The target is an ApeI dehydratase-like domain-containing protein from Gammaproteobacteria.

Target sequence: MNPAAHATVLRIAANHPSLPGHFPGQPIVPGVVLIDCVLQEAERWLQRPVHVLALPNAKFTAPLLPDQAAELQLKLDADELRFTLSRDGAALAQGLFRIAPMGNAAA

Starting nanobody, numbered sequentially along the chain: EVQLVESGGGLVQAGDSLRLSCTASGRTLDDYLVAWFRQAPGKEREFVSVIIVRIGVTDYADSVRGRFSISADSAKNTVYLQMNSLKPEDTAVYYCAVSWIVTMDSDELKGSVDHWGQGTQVTVSS

Predicted starting complex, target first:
């Protein structure tokens, strides 16, 4: 486990249940789905549940289409989980979560 | 097409509480950033609160922080705004809003809203 930093590739399949088939056109991955996927990758990286207390900063600057790959960077510093998403060197999104401390009730 | 219906507005006294509801149809609120805005007479629509239903994250304008609470019931496709310790300056039409794009900057959020509800009036008297 490396709680300092992590990099991976994120991709949302075109058949993802959150992508609407109700209105045809140009499907765009919902920003909230991207955030959910970021948190799932953070849980995989940290090998523990991630309970988000706040999202003090988030900015989405460009859309991600289904099946496009994005580079995800994660950094954990104390209770602050930072992410950046980029594609081909261009920023897509960035933000900061404040997360709960590891589940200390079990200790 | 998402459709938003606000309810729960009314006339109350300063210090009272009121709960607003925003029920959606057509699409799940789980796919959106969901926000409340308000507009007092002669003023521009201003941010009140936001929720990301999928992850339970919330935020508030400084003027309502500690008094207002936003929450969701995904099974009912509904977002609530619990307003406690109401003040006359809270008098406004309250609008439910949804955005496909996530931003925590209230001016960007206002400009990115994909659909507004019709609004519900809240009037707080002294």
């Amino acid at each position: 486990m490396n709680p300092a930093a992590h990099a991976t590739v994120l991709r949302i399949a075109a058949n993802h249940p959150s992508l609407p088939g109700h209105f045809p056109g140009q499907p765009i991955v919902p920003g909230v789905v991207l955030i959910d996927c970021v948190l799932q990758e953070a849980e995989r990286w940290l090998q523990r549940p991630v309970h988000v207390l706040a999202l003090p900063n988030a900015k989405f600057t460009a859309p991600l289409l289904p099946d496009q790959a994005a580079e995800l960077q994660l950094k954990l510093d104390a209770d602050e989980l930072r992410f950046t998403l980029s594609r081909d060197g261009a920023a897509l999104a960035q933000g900061l979560f404040r997360i709960a401390p590891m589940g200390n009730a079990a200790a | 097409e998402v459709q938003l219906v606000e309810s729960g507005g009314g006339l109350v006294q300063a210090g009272d509480s009121l709960r607003l509801s925003c029920t959606a149809s057509g699409r799940t609120l789980d796919d959106y950033l969901v926000a409340w805005f308000r507009q007092a007479p002669g003023k521009e629509r201003e941010f009140v609160s936001v929720i990301i239903v999928r992850i339970g994250v919330t935020d508030y304008a400084d003027s309502v922080r500690g008094r207002f609470s936003i929450s969701a019931d995904s099974a009912k496709n509904t977002v609530y705004l619990q307003m406690n310790s109401l003040k006359p300056e809270d008098t406004a039409v309250y609008y439910c809003a949804v955005s496909w794009i996530v931003t925590m900057d209230s001016d960007e959020l206002k400009g990115s809203v994909d659909h507004w509800g019709q609004g519900t009036q809240v009037t707080v008297s002294s």

All structures and changes in binding described here were predicted by computer, not measured.

The first trial, M104Y in CDR3, was computed to be unfavorable. Met104 had lain along the target's Leu55 to Ala58, with a backbone hydrogen bond to Ala58. The tyrosine variant could not be placed reliably, leaving the cause unclear, and the starting design remained the incumbent.

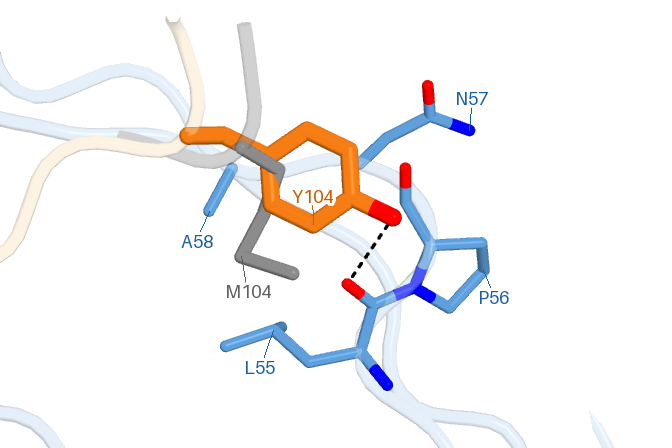
M104Y beside target Leu55, Pro56, Asn57 and Ala58, with the old side chain gray, the new one orange and target residues blue. The close-ups each come from a single predicted structure, whose polar contacts are dashed; the text counts only contacts that most of the models share.

D31F in CDR1 was computed to be neutral and was not kept. Asp31 had only grazed the target's Pro30 and Val32. The ring reached target His16, Pro17, Ser18 and Val33, but the binder's Trp100 lost target Pro30, perhaps offsetting the gain.

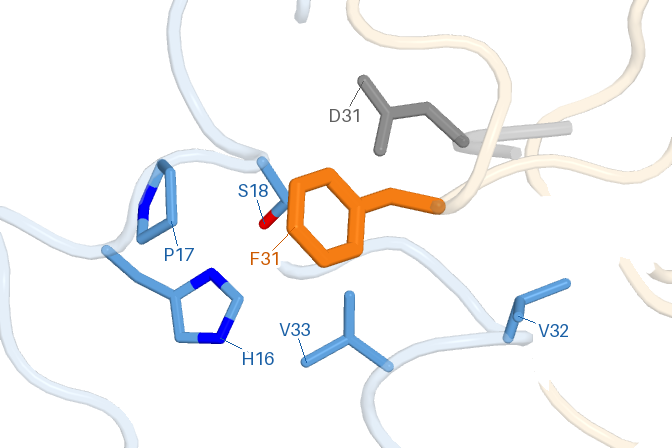
D31F with target His16, Pro17, Ser18 and Val33.

Together, R27H, V102F and M104Y were computed to be favorable and gave a new incumbent. Where Arg27 had made little contact, His27 met target Gly21 and hydrogen-bonded to His22. Phe102 kept valine's contacts with target Gly31, Val32, Ile35 and Phe60, a nonpolar patch suited to a ring, and added a backbone hydrogen bond to Phe60. Tyr104, unfavorable alone, here preserved the bond to target Ala58. No single mutation could be credited.

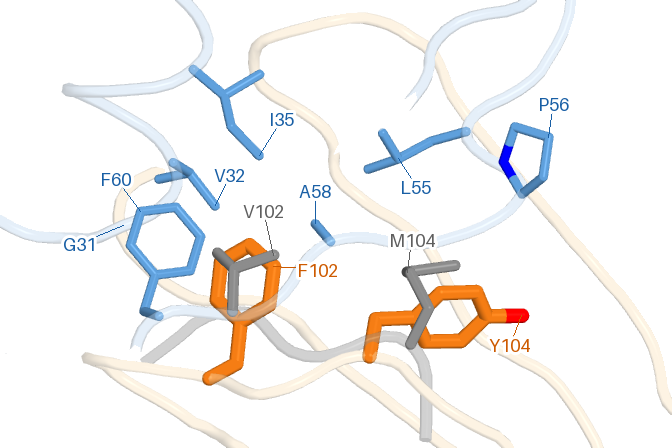
V102F and M104Y with target Gly31, Val32, Ile35, Ala58 and Phe60.

In CDR2, I55L was computed to be unfavorable. Ile55 had touched the target's Ile35 and Leu39, whereas leucine reached only Ile35. Since the side chains are isomers, branching probably made the difference.

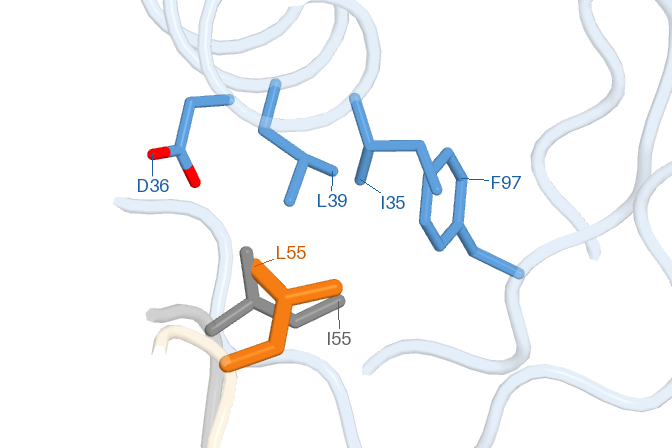
I55L with target Ile35, Asp36, Leu39 and Phe97.

The same exchange in CDR3, I101L, was computed to be favorable and was carried forward. Leucine held on to target Phe60 and traded Ile28 for Pro63, while the binder's Asp31 settled against target Pro30. Branching farther from the backbone may have suited this hydrophobic surface.

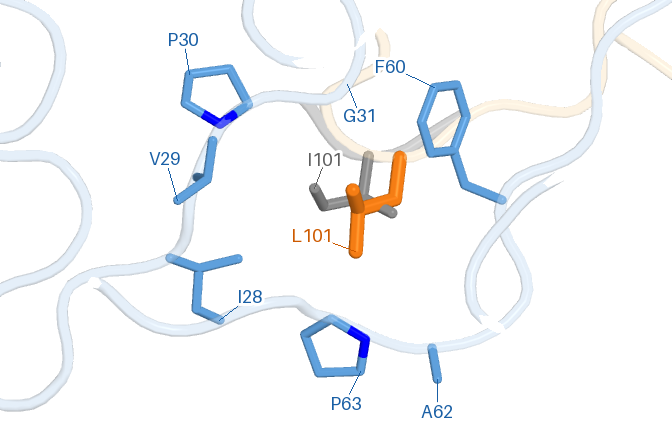
I101L with target Ile28, Phe60 and Pro63.

D31M was computed to be unfavorable. Methionine kept aspartate's contact with target Ser18 but not Pro30. The binder's Trp100 also lost target His22 and its hydrogen bond to the Ile28 backbone, suggesting that the disturbance spread into CDR3.

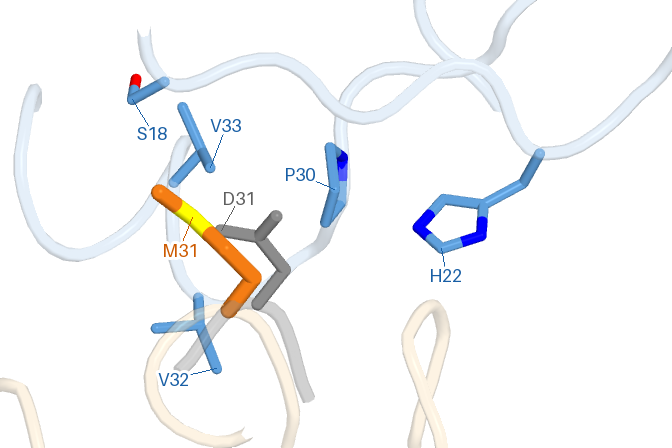
D31M with target Ser18, His22 and Pro30.

The combination of D31G, Y32W and F102V was computed to be strongly unfavorable. It removed the Asp31 side chain and the Phe102 ring, both of which had rested on the target, and enlarged the scarcely engaged Tyr32. No dependable structure emerged to show which mattered.

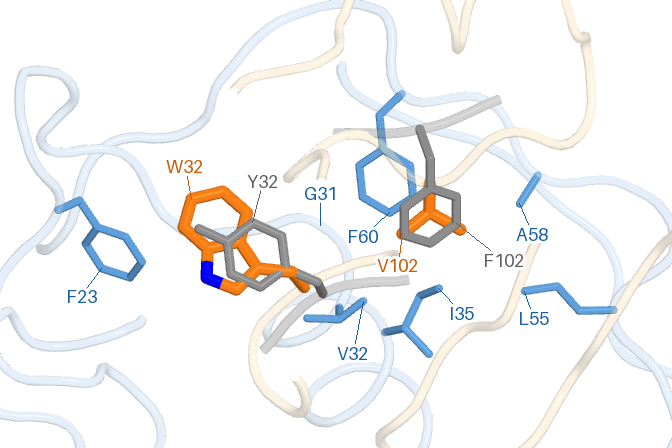
F102V and Y32W with target Phe23, Gly31, Val32, Ile35 and Phe60.

The next trial, H27R with F102V and T103V, was computed to be strongly unfavorable too. Arg27 hydrogen-bonded to the backbone of target Gly21 but gave up His22. Val102 lost the ring's nonpolar patch and the backbone bond to target Phe60, while Val103 stayed as peripheral as threonine. The loss at 102 looked the likeliest cause, though it was not isolated.

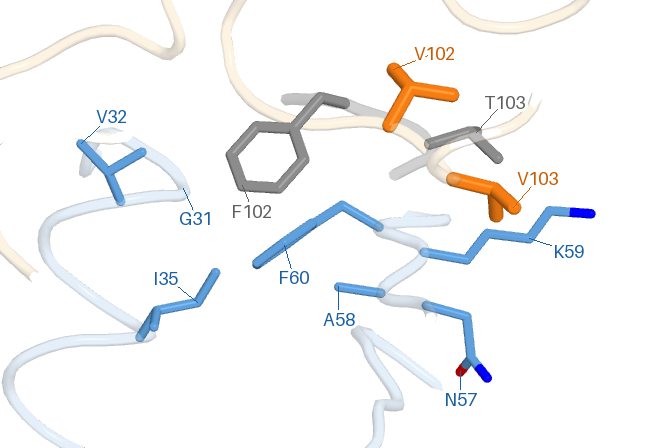
F102V and T103V with target Val32, Ile35, Ala58, Lys59 and Phe60.

Removing a hydroxyl with Y104F was computed to be neutral, so tyrosine stayed. Phenylalanine lost target Asn57 but retained Leu55 and the backbone bond to Ala58, implying that the hydroxyl contributed little.

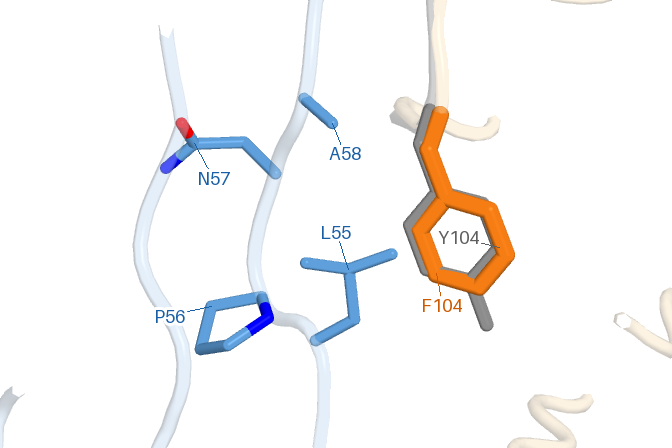
Y104F with target Leu55, Pro56, Asn57 and Ala58.

Y32I was computed to be unfavorable, although both residues merely brushed the target's His22 and Val32. The effect may have been indirect: the binder's Trp100 lost its contacts with target Ile28 and Val29, including the hydrogen bond to Ile28.

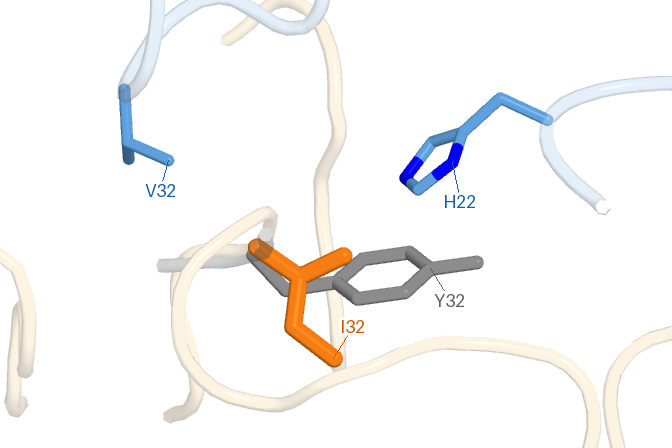
Y32I with target His22 and Val32.

Back in CDR2, R54N was computed to be strongly unfavorable. Arg54 had stretched across the target's Val32 and Val33 and formed a salt bridge with Asp36. Asparagine still touched target Val32 and hydrogen-bonded to its backbone, which apparently could not replace the lost reach and charge.

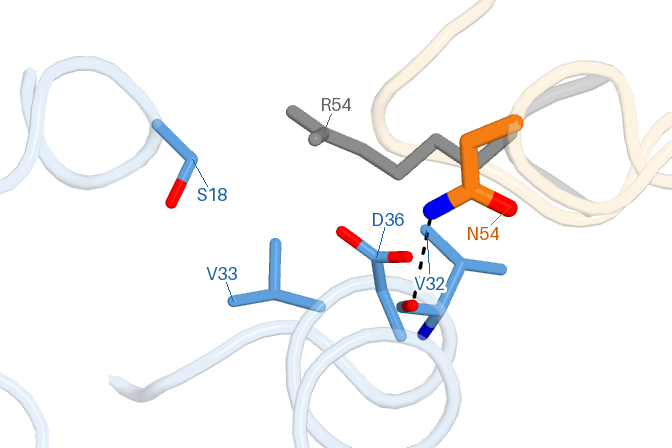
R54N with target Val32, Val33 and Asp36.

I55G, L101F and F102D were jointly computed to be strongly unfavorable, and the binder shifted on the target. Gly55 gave up the close contacts with target Ile35 and Leu39. Phe101 took over Phe102's patch, while Asp102, whose charge would suit that surface poorly, hydrogen-bonded to target His22. The binder's His27 and Asp31 also lost contacts, so refilling the patch was evidently not enough.

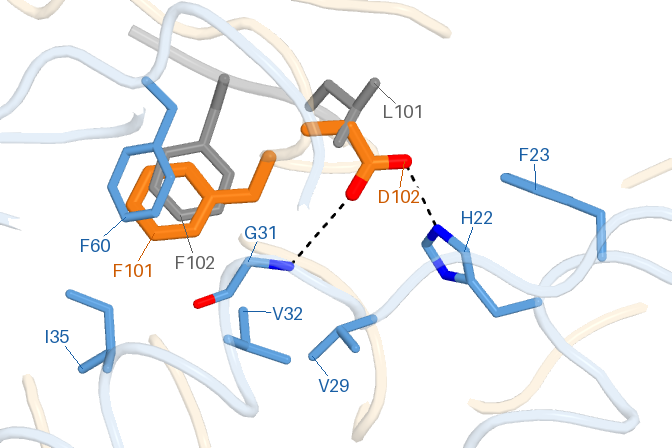
F102D and L101F with target His22, Val32, Ile35 and Phe60, the old binder overlaid on the new pose.

L101V was computed to be unfavorable. Valine still met target Phe60 but lost Pro63. Like isoleucine before it, it branches next to the backbone, which supported the idea that leucine's shape provided the useful reach.

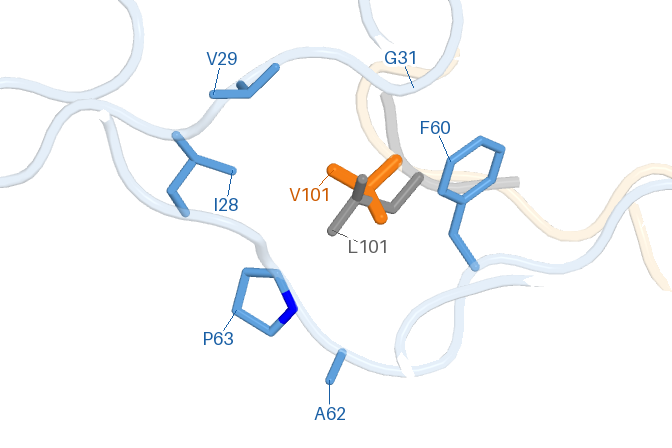
L101V with target Phe60, Ala62 and Pro63.

Nearby, T103F was computed to be unfavorable. Thr103 had skimmed the target's Ala58 and Lys59, and the ring gained target Phe60, while the binder's Asp31 lost target Pro30. These contacts did not clearly explain the result.

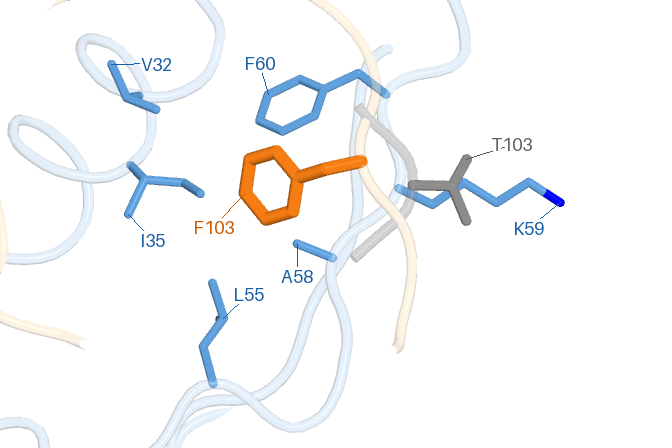
T103F with target Ala58, Lys59 and Phe60.

On its own, D31G was computed to be strongly unfavorable. Glycine lost target Ser18 and most of the contact with Pro30, and the binder's Trp100 again lost target His22 and its bond to Ile28. Phenylalanine had been tolerated here, so the missing side chain and a looser loop seemed likelier causes than the missing charge.

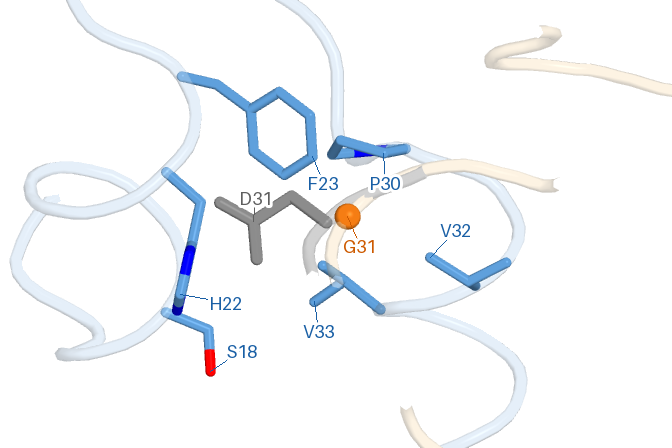
D31G with target Ser18, His22, Pro30 and Val32.

A trial combining L33Y, R54I and Y104V was computed to be strongly unfavorable. Leu33 had hardly engaged the target, but the other mutations removed the charge paired with target Asp36 and the ring beside target Leu55. Without a trustworthy pose, the blame could not be divided.

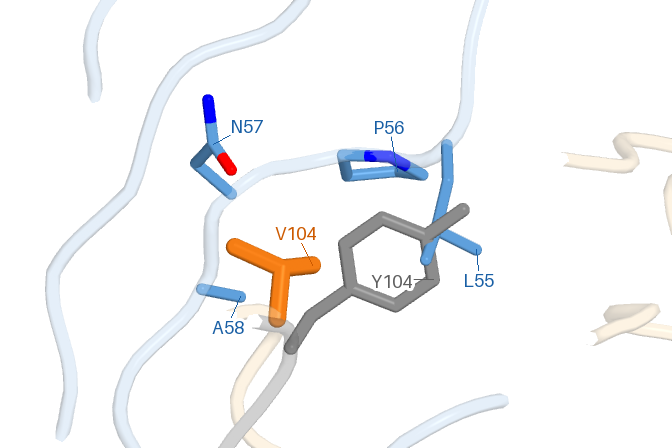
Y104V with target Leu55, Pro56, Asn57 and Ala58.

F102W was computed to be strongly unfavorable, even though tryptophan kept phenylalanine's contacts and its backbone bond. Elsewhere, the binder's Asp31 lost target Ser18 and Pro30, and its Arg54 lost target Val33. The larger ring may have fitted only by displacing the other loops.

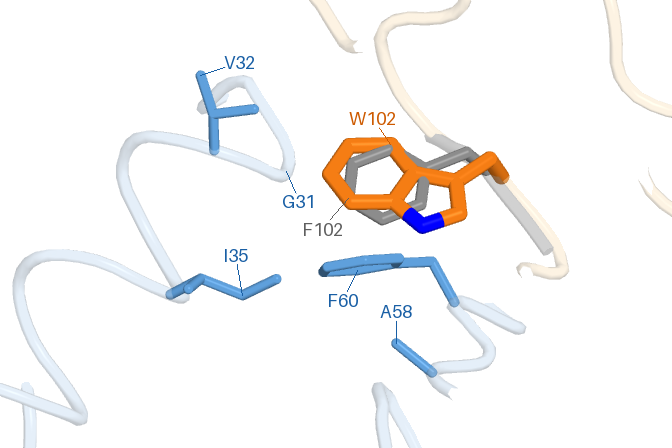
F102W with target Gly31, Val32, Ile35 and Phe60.

V57F in CDR2 was computed to be favorable and entered the incumbent. Val57 had sat at the limit of contact with the target's Val52 and Leu55, whereas the ring lay against Ala54 and Leu55. Covering this nonpolar surface presumably outweighed the packing lost between the binder's Tyr104 and target Ala58.

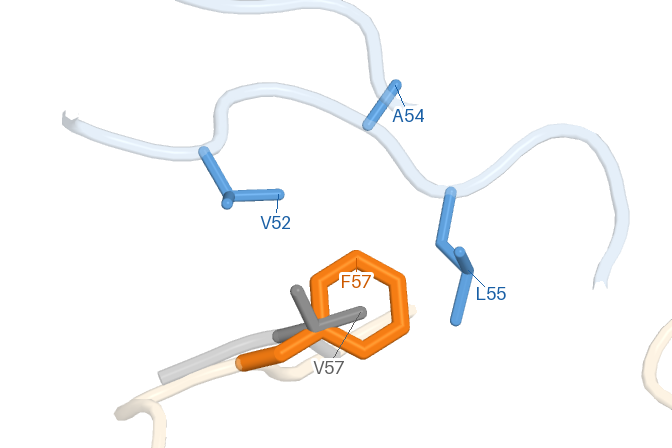
V57F with target Val52, Ala54 and Leu55.

At the same position, F57S was computed to be unfavorable. Small, polar serine lost target Ala54 and scarcely reached Leu55, consistent with a preference for hydrophobic bulk here.

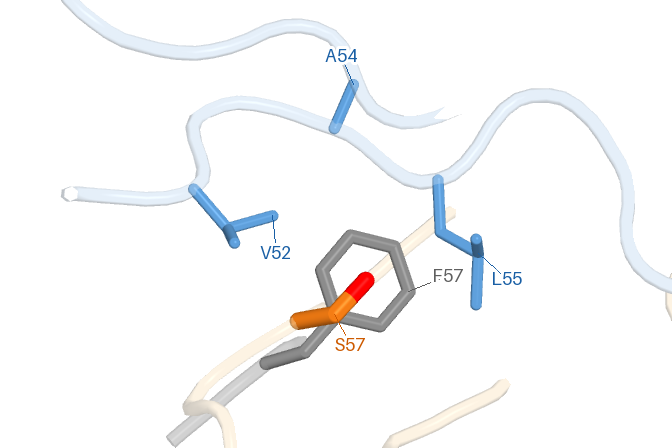
F57S with target Val52, Ala54 and Leu55.

The best design carried R27H, V57F, I101L, V102F and M104Y. It was computed to be far more favorable than the start, and its interface was predicted with confidence.

Final sequence: EVQLVESGGGLVQAGDSLRLSCTASGHTLDDYLVAWFRQAPGKEREFVSVIIVRIGFTDYADSVRGRFSISADSAKNTVYLQMNSLKPEDTAVYYCAVSWLFTYDSDELKGSVDHWGQGTQVTVSS

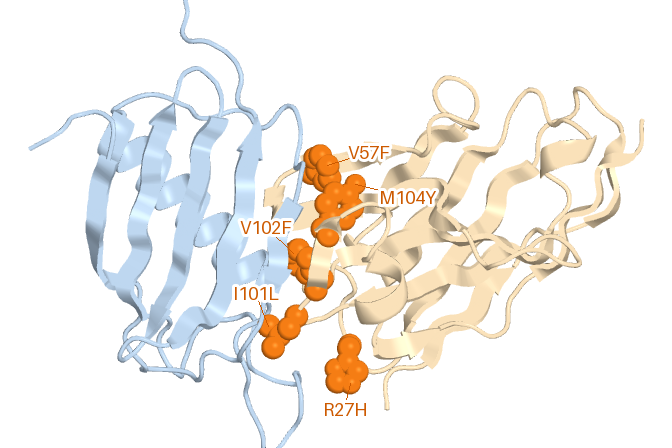
The whole final complex, with the target pale blue, the binder pale orange and side chains that differ from the start as orange spheres.

The predictions favored a hydrophobic CDR3 fastened by backbone hydrogen bonds, from the binder's Trp100, Phe102 and Tyr104 to the target's Gly31, Phe60 and Ala58, respectively. Trp100, never mutated, also lay against target His22, Phe23, Ile28 and Pro30. Leucine was preferred at 101, reaching target Pro63, and phenylalanine at 102, while either tyrosine or phenylalanine served at 104.

In CDR2 they favored isoleucine at 55 against target Ile35 and Leu39, an aromatic ring at 57 over target Ala54 and Leu55, and arginine at 54 across target Val32 and Val33, although its salt bridge was absent from the final model. In CDR1, His27 and Asp31 engaged the target loop around His22, though histidine was never tested alone.

The predictions argued against glycine or methionine at binder position 31 and isoleucine at 32, each of which cost Trp100 its hydrogen bond to target Ile28. They also disfavored shortening the side chains at 54, 57 or 101, and adding bulk with tryptophan at 102 or phenylalanine at 103.